# Editing a minibinder against a DUF6894 domain-containing protein

The target was a DUF6894 domain-containing protein from Alphaproteobacteria.

Target sequence: MNRFYFHIVDGQFVRDEEGQEFPGLEEAKAEAIAAARSIMREAIWAGRLPLNEGIQITDGNGTVLMTVPFRDAITIEE

Starting binder sequence: MPHYDLDIDAMLEELRDEIAKLSPEEMRELRALAERLRRQIEELNRSGRIYDEARAERIIAFFMFKFKRFLRRAAARRQ

Predicted structure:
Amino acid sequence: MNRFYFHIVDGQFVRDEEGQEFPGLEEAKAEAIAAARSIMREAIWAGRLPLNEGIQITDGNGTVLMTVPFRDAITIEE
Amino acid sequence: MPHYDLDIDAMLEELRDEIAKLSPEEMRELRALAERLRRQIEELNRSGRIYDEARAERIIAFFMFKFKRFLRRAAARRQ
């Protein structure tokens, strides 16, 4: 188990100070996708879809392990 | 300077039915999380990082996600 931190990246950095333990990065990525979808659900209700934002996953040293753009957490069907 | 008062108590009130199911220890953990998020709101306001309504909405949504994740994990332990 390692602790991963999920930061909002949207032109200004919003830091996750708690983090969450997961067995590995694959599980942390799934959590970032869930977080992105939850945030977008609320934004859509307010009439917004912030596709240029994302979740940045770091370790406890601040090393960037992955960034999950909001647009990658969903599929837009046209 | 614009100031946005993000209301942690309002967030928790929305979740009261799930919060009522917590053990005393889980309730203490949730209160500690809420207090840390309150302090983060103060820091974000002090640094000018909450500069419009859309930004405030985003932070609220992120914090709501954190509370809901806590409650889901607590509920899973009761199985």

All structures and outcomes here were computed, and none was confirmed by experiment.

## The loop and the middle of helix 3

The R49L variant looked like a wash in predicted binding against the baseline, meaning the best design so far, here the starting binder. Arg49, in the binder loop before helix 3, had rested against target Gln12, which leucine only grazed. That contact seemed to contribute little, and the edit was not kept.

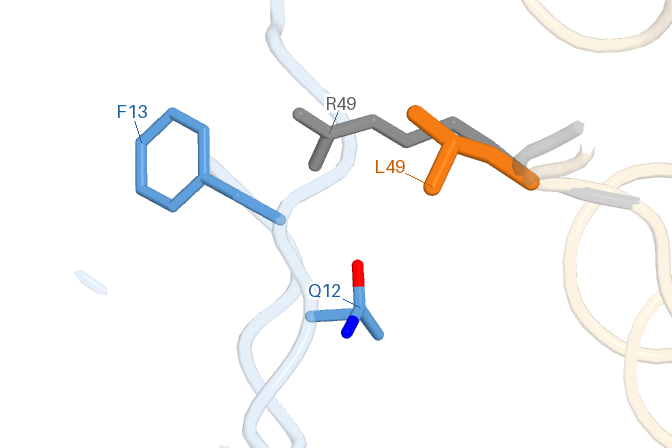
R49L, with the old side chain in gray, the new one in orange, and target Gln12 and Phe13 in blue. Only one of the repeated predictions is pictured each time, with dashes for its possible hydrogen bonds; the text follows the consensus of the predictions, so the two can differ.

Relative to the baseline, F62W was predicted to bind worse. Phe62, on binder helix 3, had sat against the hydrophobic target residues Ile8 and Ile39. Tryptophan kept Ile8 and reached target Phe6, Asp16 and Ala35, but left Ile39, and several contacts shifted elsewhere. The larger ring may have fitted poorly despite touching more of the target, and Phe62 stayed.

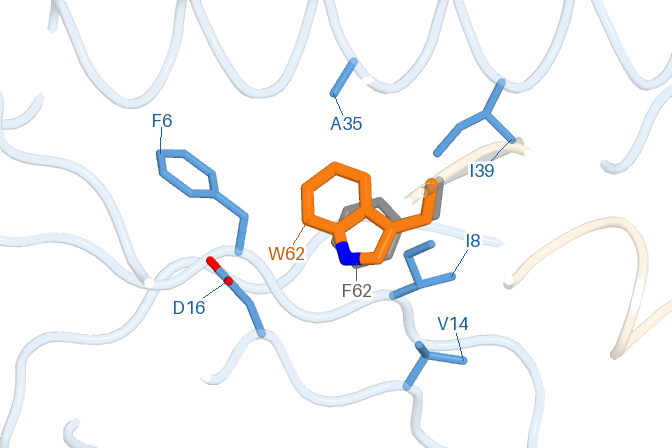
F62W with target Phe6, Ile8, Asp16, Ala35 and Ile39.

With F65E in the binder, predicted binding went down sharply. Phe65, a turn further along helix 3, had lain across target Glu31, Ala34, Ala35 and Ser38. The variant could not be placed reliably on the target, so its contacts were unknown. Glutamate plausibly removed nonpolar cover from the target helix while bringing a negative charge near Glu31. The edit was dropped.

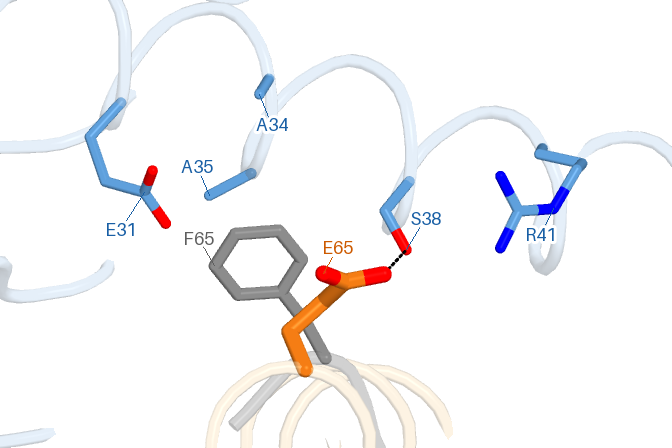
F65E with target Glu31, Ala34, Ala35 and Ser38.

## The charged residues along helix 3

R69H weakened modelled binding and was set aside. Binder Arg69 had leaned on target Gln20 and Glu31, forming a salt bridge with the latter. Histidine hydrogen-bonded to both, but it is shorter and mostly neutral, and those bonds apparently did not replace the charge pair.

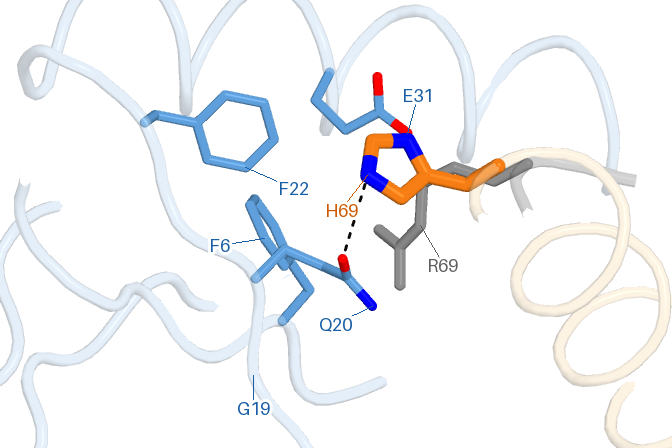
R69H with target Gln20 and Glu31.

Compared with the baseline, R55T produced looser predicted binding. Arg55, early in binder helix 3, had formed a salt bridge with target Asp10, whereas threonine only brushed target Gln12. Binder Glu43 also came near the like-charged target Glu17. Lost positive charge near an acidic loop was a plausible cause, and Arg55 was retained.

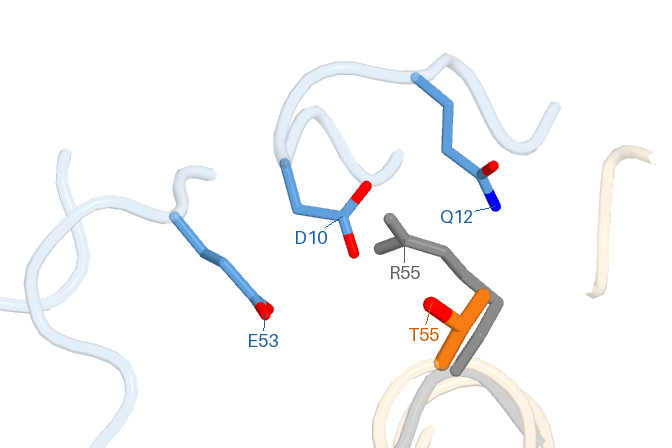
R55T with target Asp10, Gln12 and Glu53.

Under R58Y, computed affinity fell steeply. Binder Arg58 had stretched along target Ile39 and Pro50 and paired with Glu53. Tyrosine kept only an uncharged contact with Glu53, while binder Arg69 switched its salt bridge from target Glu31 to Asp16. Arginine probably suited position 58 by combining a long aliphatic stem with a charged tip, and it remained.

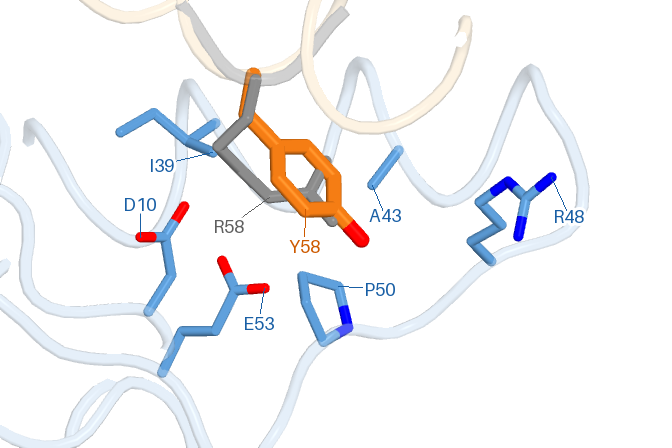
R58Y with target Ile39, Pro50 and Glu53.

The E57V variant looked like a step backward in the prediction. Binder Glu57 had made a salt bridge with target Arg48, which valine exchanged for contact with target Glu42. The missing charge pair may have mattered, as may valine's weaker preference for helices. The baseline did not change.

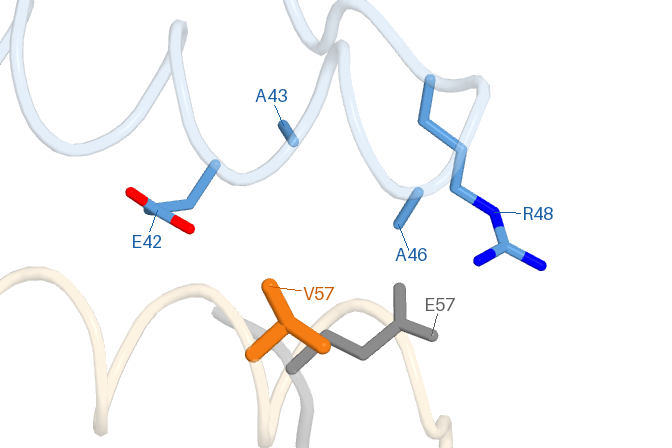
E57V with target Glu42 and Arg48.

Relative to the baseline, R73E was expected to bind about the same and was not adopted. Arg73, late in binder helix 3, had touched target Gln20, and glutamate hydrogen-bonded to it instead. A neutral amide can partner either charge, which may explain the tolerance. Binder Arg55 also traded its bridge to target Asp10 for a hydrogen bond to the target Phe13 backbone, so that bridge appeared replaceable.

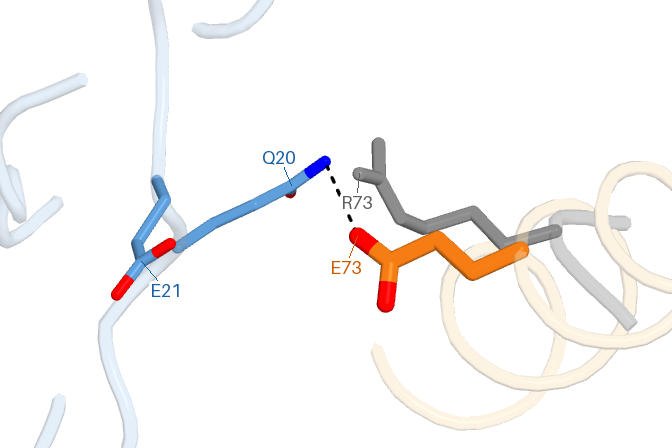
R73E with target Gln20 and Glu21.

When the binder carried R55L, predicted binding went down. Leucine settled against target Gln12 and gave up the salt bridge to Asp10, which binder Arg58 took over. Since neither threonine nor leucine matched it, arginine seemed to suit this polar target loop through its reach, charge and hydrogen bonding. It was again retained.

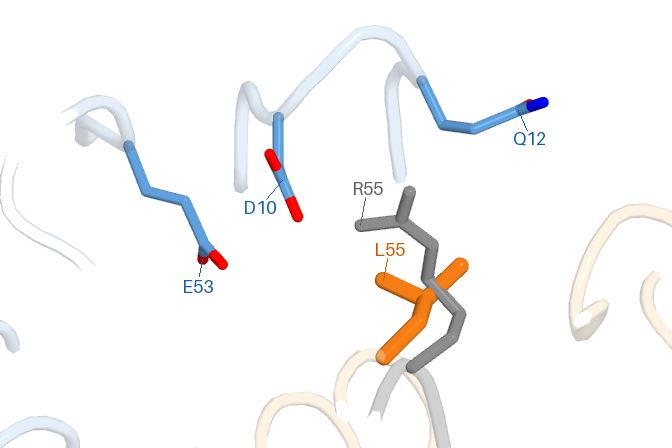
R55L with target Asp10, Gln12 and Glu53.

## The centre of helix 3 and its flanking salt bridges

F62N greatly weakened computed binding and was discarded. Asparagine still met target Ile8 but lost the contact that binder Phe62 had made with target Ile39. A small polar amide was probably a poor substitute for a ring between these isoleucines. Together with the tryptophan variant, this suggested that both size and nonpolar character mattered.

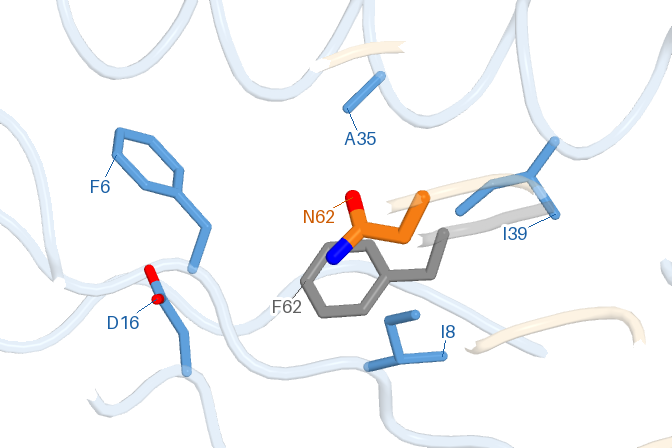
F62N with target Phe6, Ile8 and Ile39.

K66H, set against the baseline, gave much looser predicted binding. Binder Lys66 had formed salt bridges with target Asp16 and Glu18, while histidine hardly reached Asp16. Binder Phe62 also slipped off target Ile39. This acidic stretch of target loop appeared to need a long, positively charged partner, and Lys66 stayed.

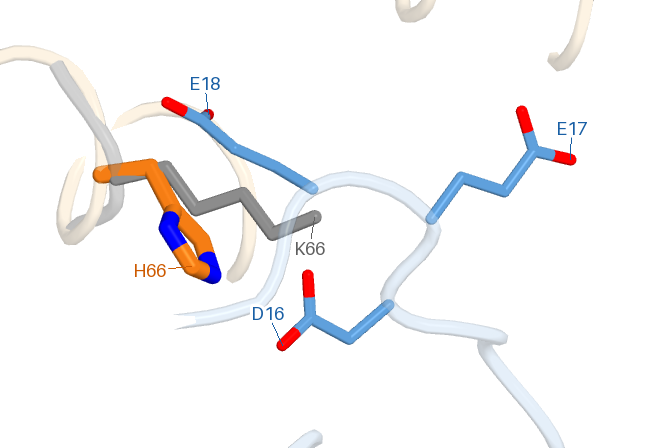
K66H with target Asp16, Glu17 and Glu18.

Under E57D, modelled affinity went down. Aspartate preserved the salt bridge with target Arg48, so charge alone did not explain the result. Elsewhere, binder Tyr51, Ala54 and Arg55 lost their respective contacts with target Gln12, Arg48 and Asp10, although others formed. Both aspartate and valine are shorter than glutamate, suggesting that reach mattered here. Glu57 was kept.

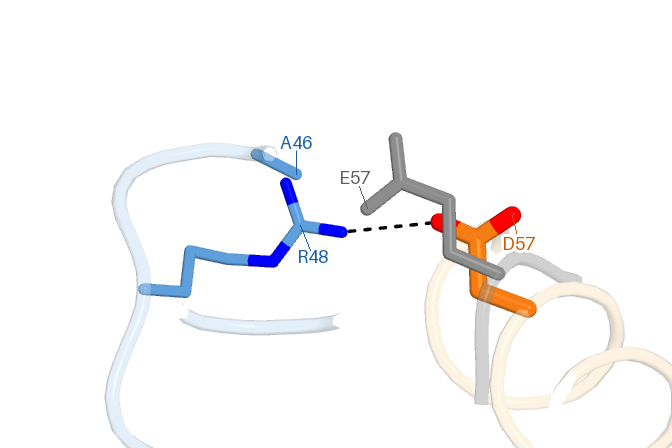
E57D with target Ala46 and Arg48.

The A61Y variant looked like an improvement in predicted binding and became the baseline. Binder Ala61 had faced Ile39 and Glu42 on the target helix. Tyrosine held both contacts and extended to target Ala43, probably covering surface that a methyl group had left open. Contacts around the binder loop rearranged too, and binder Phe62 now lay against target Phe6, Ile8 and Asp16.

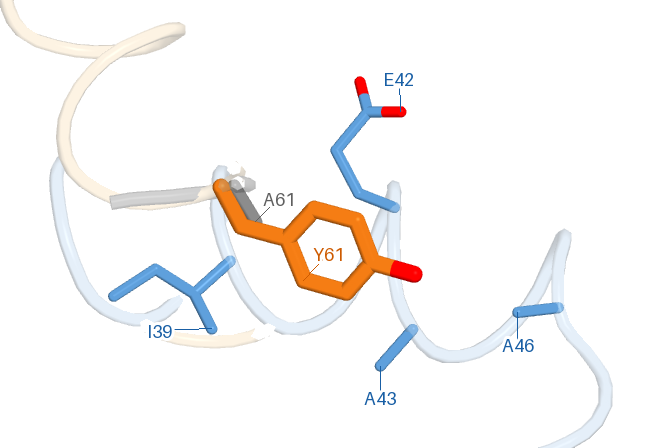
A61Y with target Ile39, Glu42 and Ala43.

Relative to the new baseline, R69Y was predicted to bind far worse and was dropped. Tyrosine stayed against target Gln20 but lost the contact and salt bridge that binder Arg69 had made with target Glu31. As with histidine, a ring seemed unable to stand in for a flexible positive side chain near the target's acids.

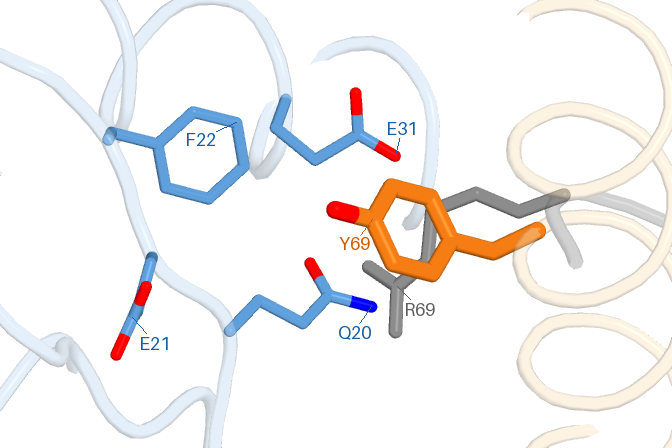
R69Y with target Gln20 and Glu31.

## The binder loops and the aromatic face of helix 3

With D52E in the binder, computed binding stayed about where it was. Asp52, in the binder loop before helix 3, had only skimmed target Gln12, and glutamate found no lasting partner. The edit conserved the charge at a peripheral position, which probably explained its lack of effect. It was not carried forward.

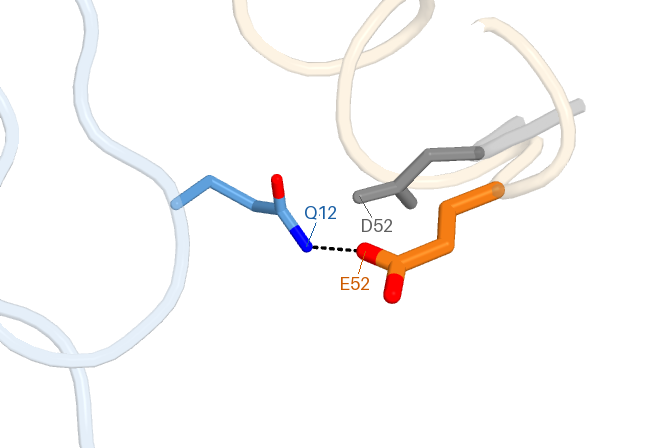
D52E with target Gln12.

F62W, now made alongside Tyr61, greatly weakened predicted binding. Tryptophan retained the contacts of binder Phe62 with target Phe6, Ile8 and Asp16 and added Ala35, so the local contacts did not explain the loss. Binder Ala54 and Arg58 came away from target Gln12. The bulkier ring may have disturbed how the helix sat in both backgrounds, and Phe62 remained.

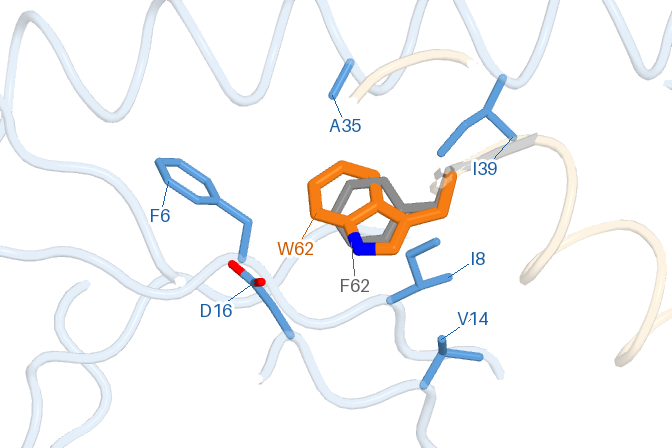
F62W with target Phe6, Ile8, Asp16 and Ala35.

Compared with the baseline, F65W produced tighter modelled binding and was carried forward with A61Y. Like binder Phe65, tryptophan touched target Glu31 and Ala35, but it exchanged Ala34 and Ser38 for Phe6 on a target strand. Binder Phe62 gained contact with target Val14, and binder Arg69 moved its salt bridge from target Glu31 to Asp16. The wider ring plausibly helped by spanning the target's helix and strand.

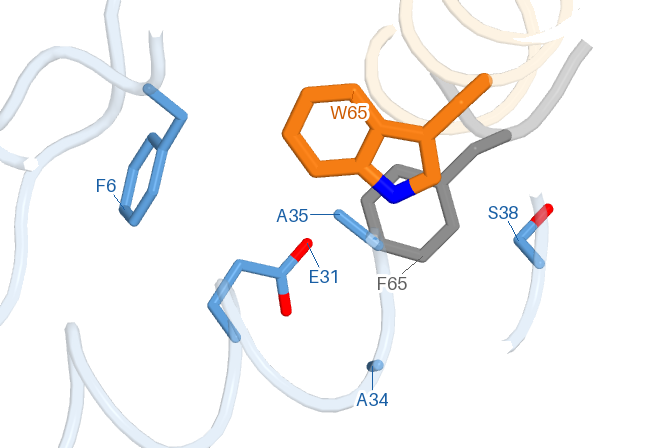
F65W with target Phe6, Glu31, Ala34, Ala35 and Ser38.

Under D5Y, predicted affinity held about steady. Position 5 lay in a loop near the binder's N-terminus, where neither aspartate nor tyrosine engaged the target consistently. Binder Leu44 picked up a contact with target Val14 without evident benefit, and the edit was left out.

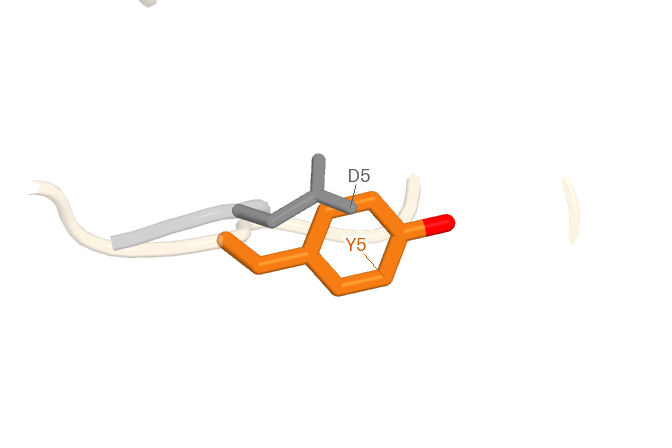
D5Y, with no target residue near enough to be drawn.

## The whole interface

The best design overall carried A61Y and F65W. It was predicted to bind better than the starting binder, and its interface was modelled with confidence.

Final binder sequence: MPHYDLDIDAMLEELRDEIAKLSPEEMRELRALAERLRRQIEELNRSGRIYDEARAERIIYFFMWKFKRFLRRAAARRQ

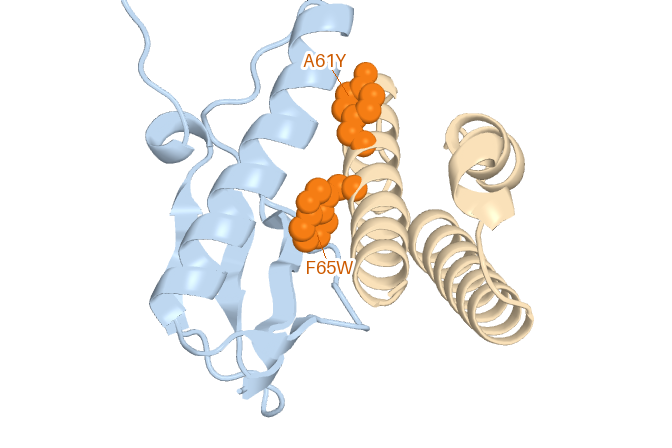
The final complex, with the target in pale blue, the binder in pale orange, and the A61Y and F65W side chains as orange spheres.

The predictions favored an aromatic centre on binder helix 3, with each ring sized to its site. Tyr61 covered target Ile39, Glu42 and Ala43, while Trp65 joined target Phe6 to Glu31 and Ala35. Between them, Phe62 met target Ile8, Val14, Asp16 and Ile39. Changing phenylalanine to tryptophan raised predicted binding at position 65 and lowered it at 62, so added bulk was no general rule.

Around that centre, the predictions favored long side chains opposite in charge to the target surface. In the final model, binder Arg55 paired with target Asp10, Arg58 with target Glu53, Lys66 with target Asp16 and Glu18, Arg69 with target Asp16, and Glu57 with target Arg48. Binder Arg36 and Arg72 also bridged to target Glu18 and Glu31, respectively, but were never edited. The edits tried at binder positions 5, 49, 52 and 73 made little difference.

The changes to avoid in the binder, according to the predictions, were an acid at 65, a small polar residue or an oversized ring at 62, a shorter side chain at 57, and loss of the positive side chain at 55, 58, 66 or 69.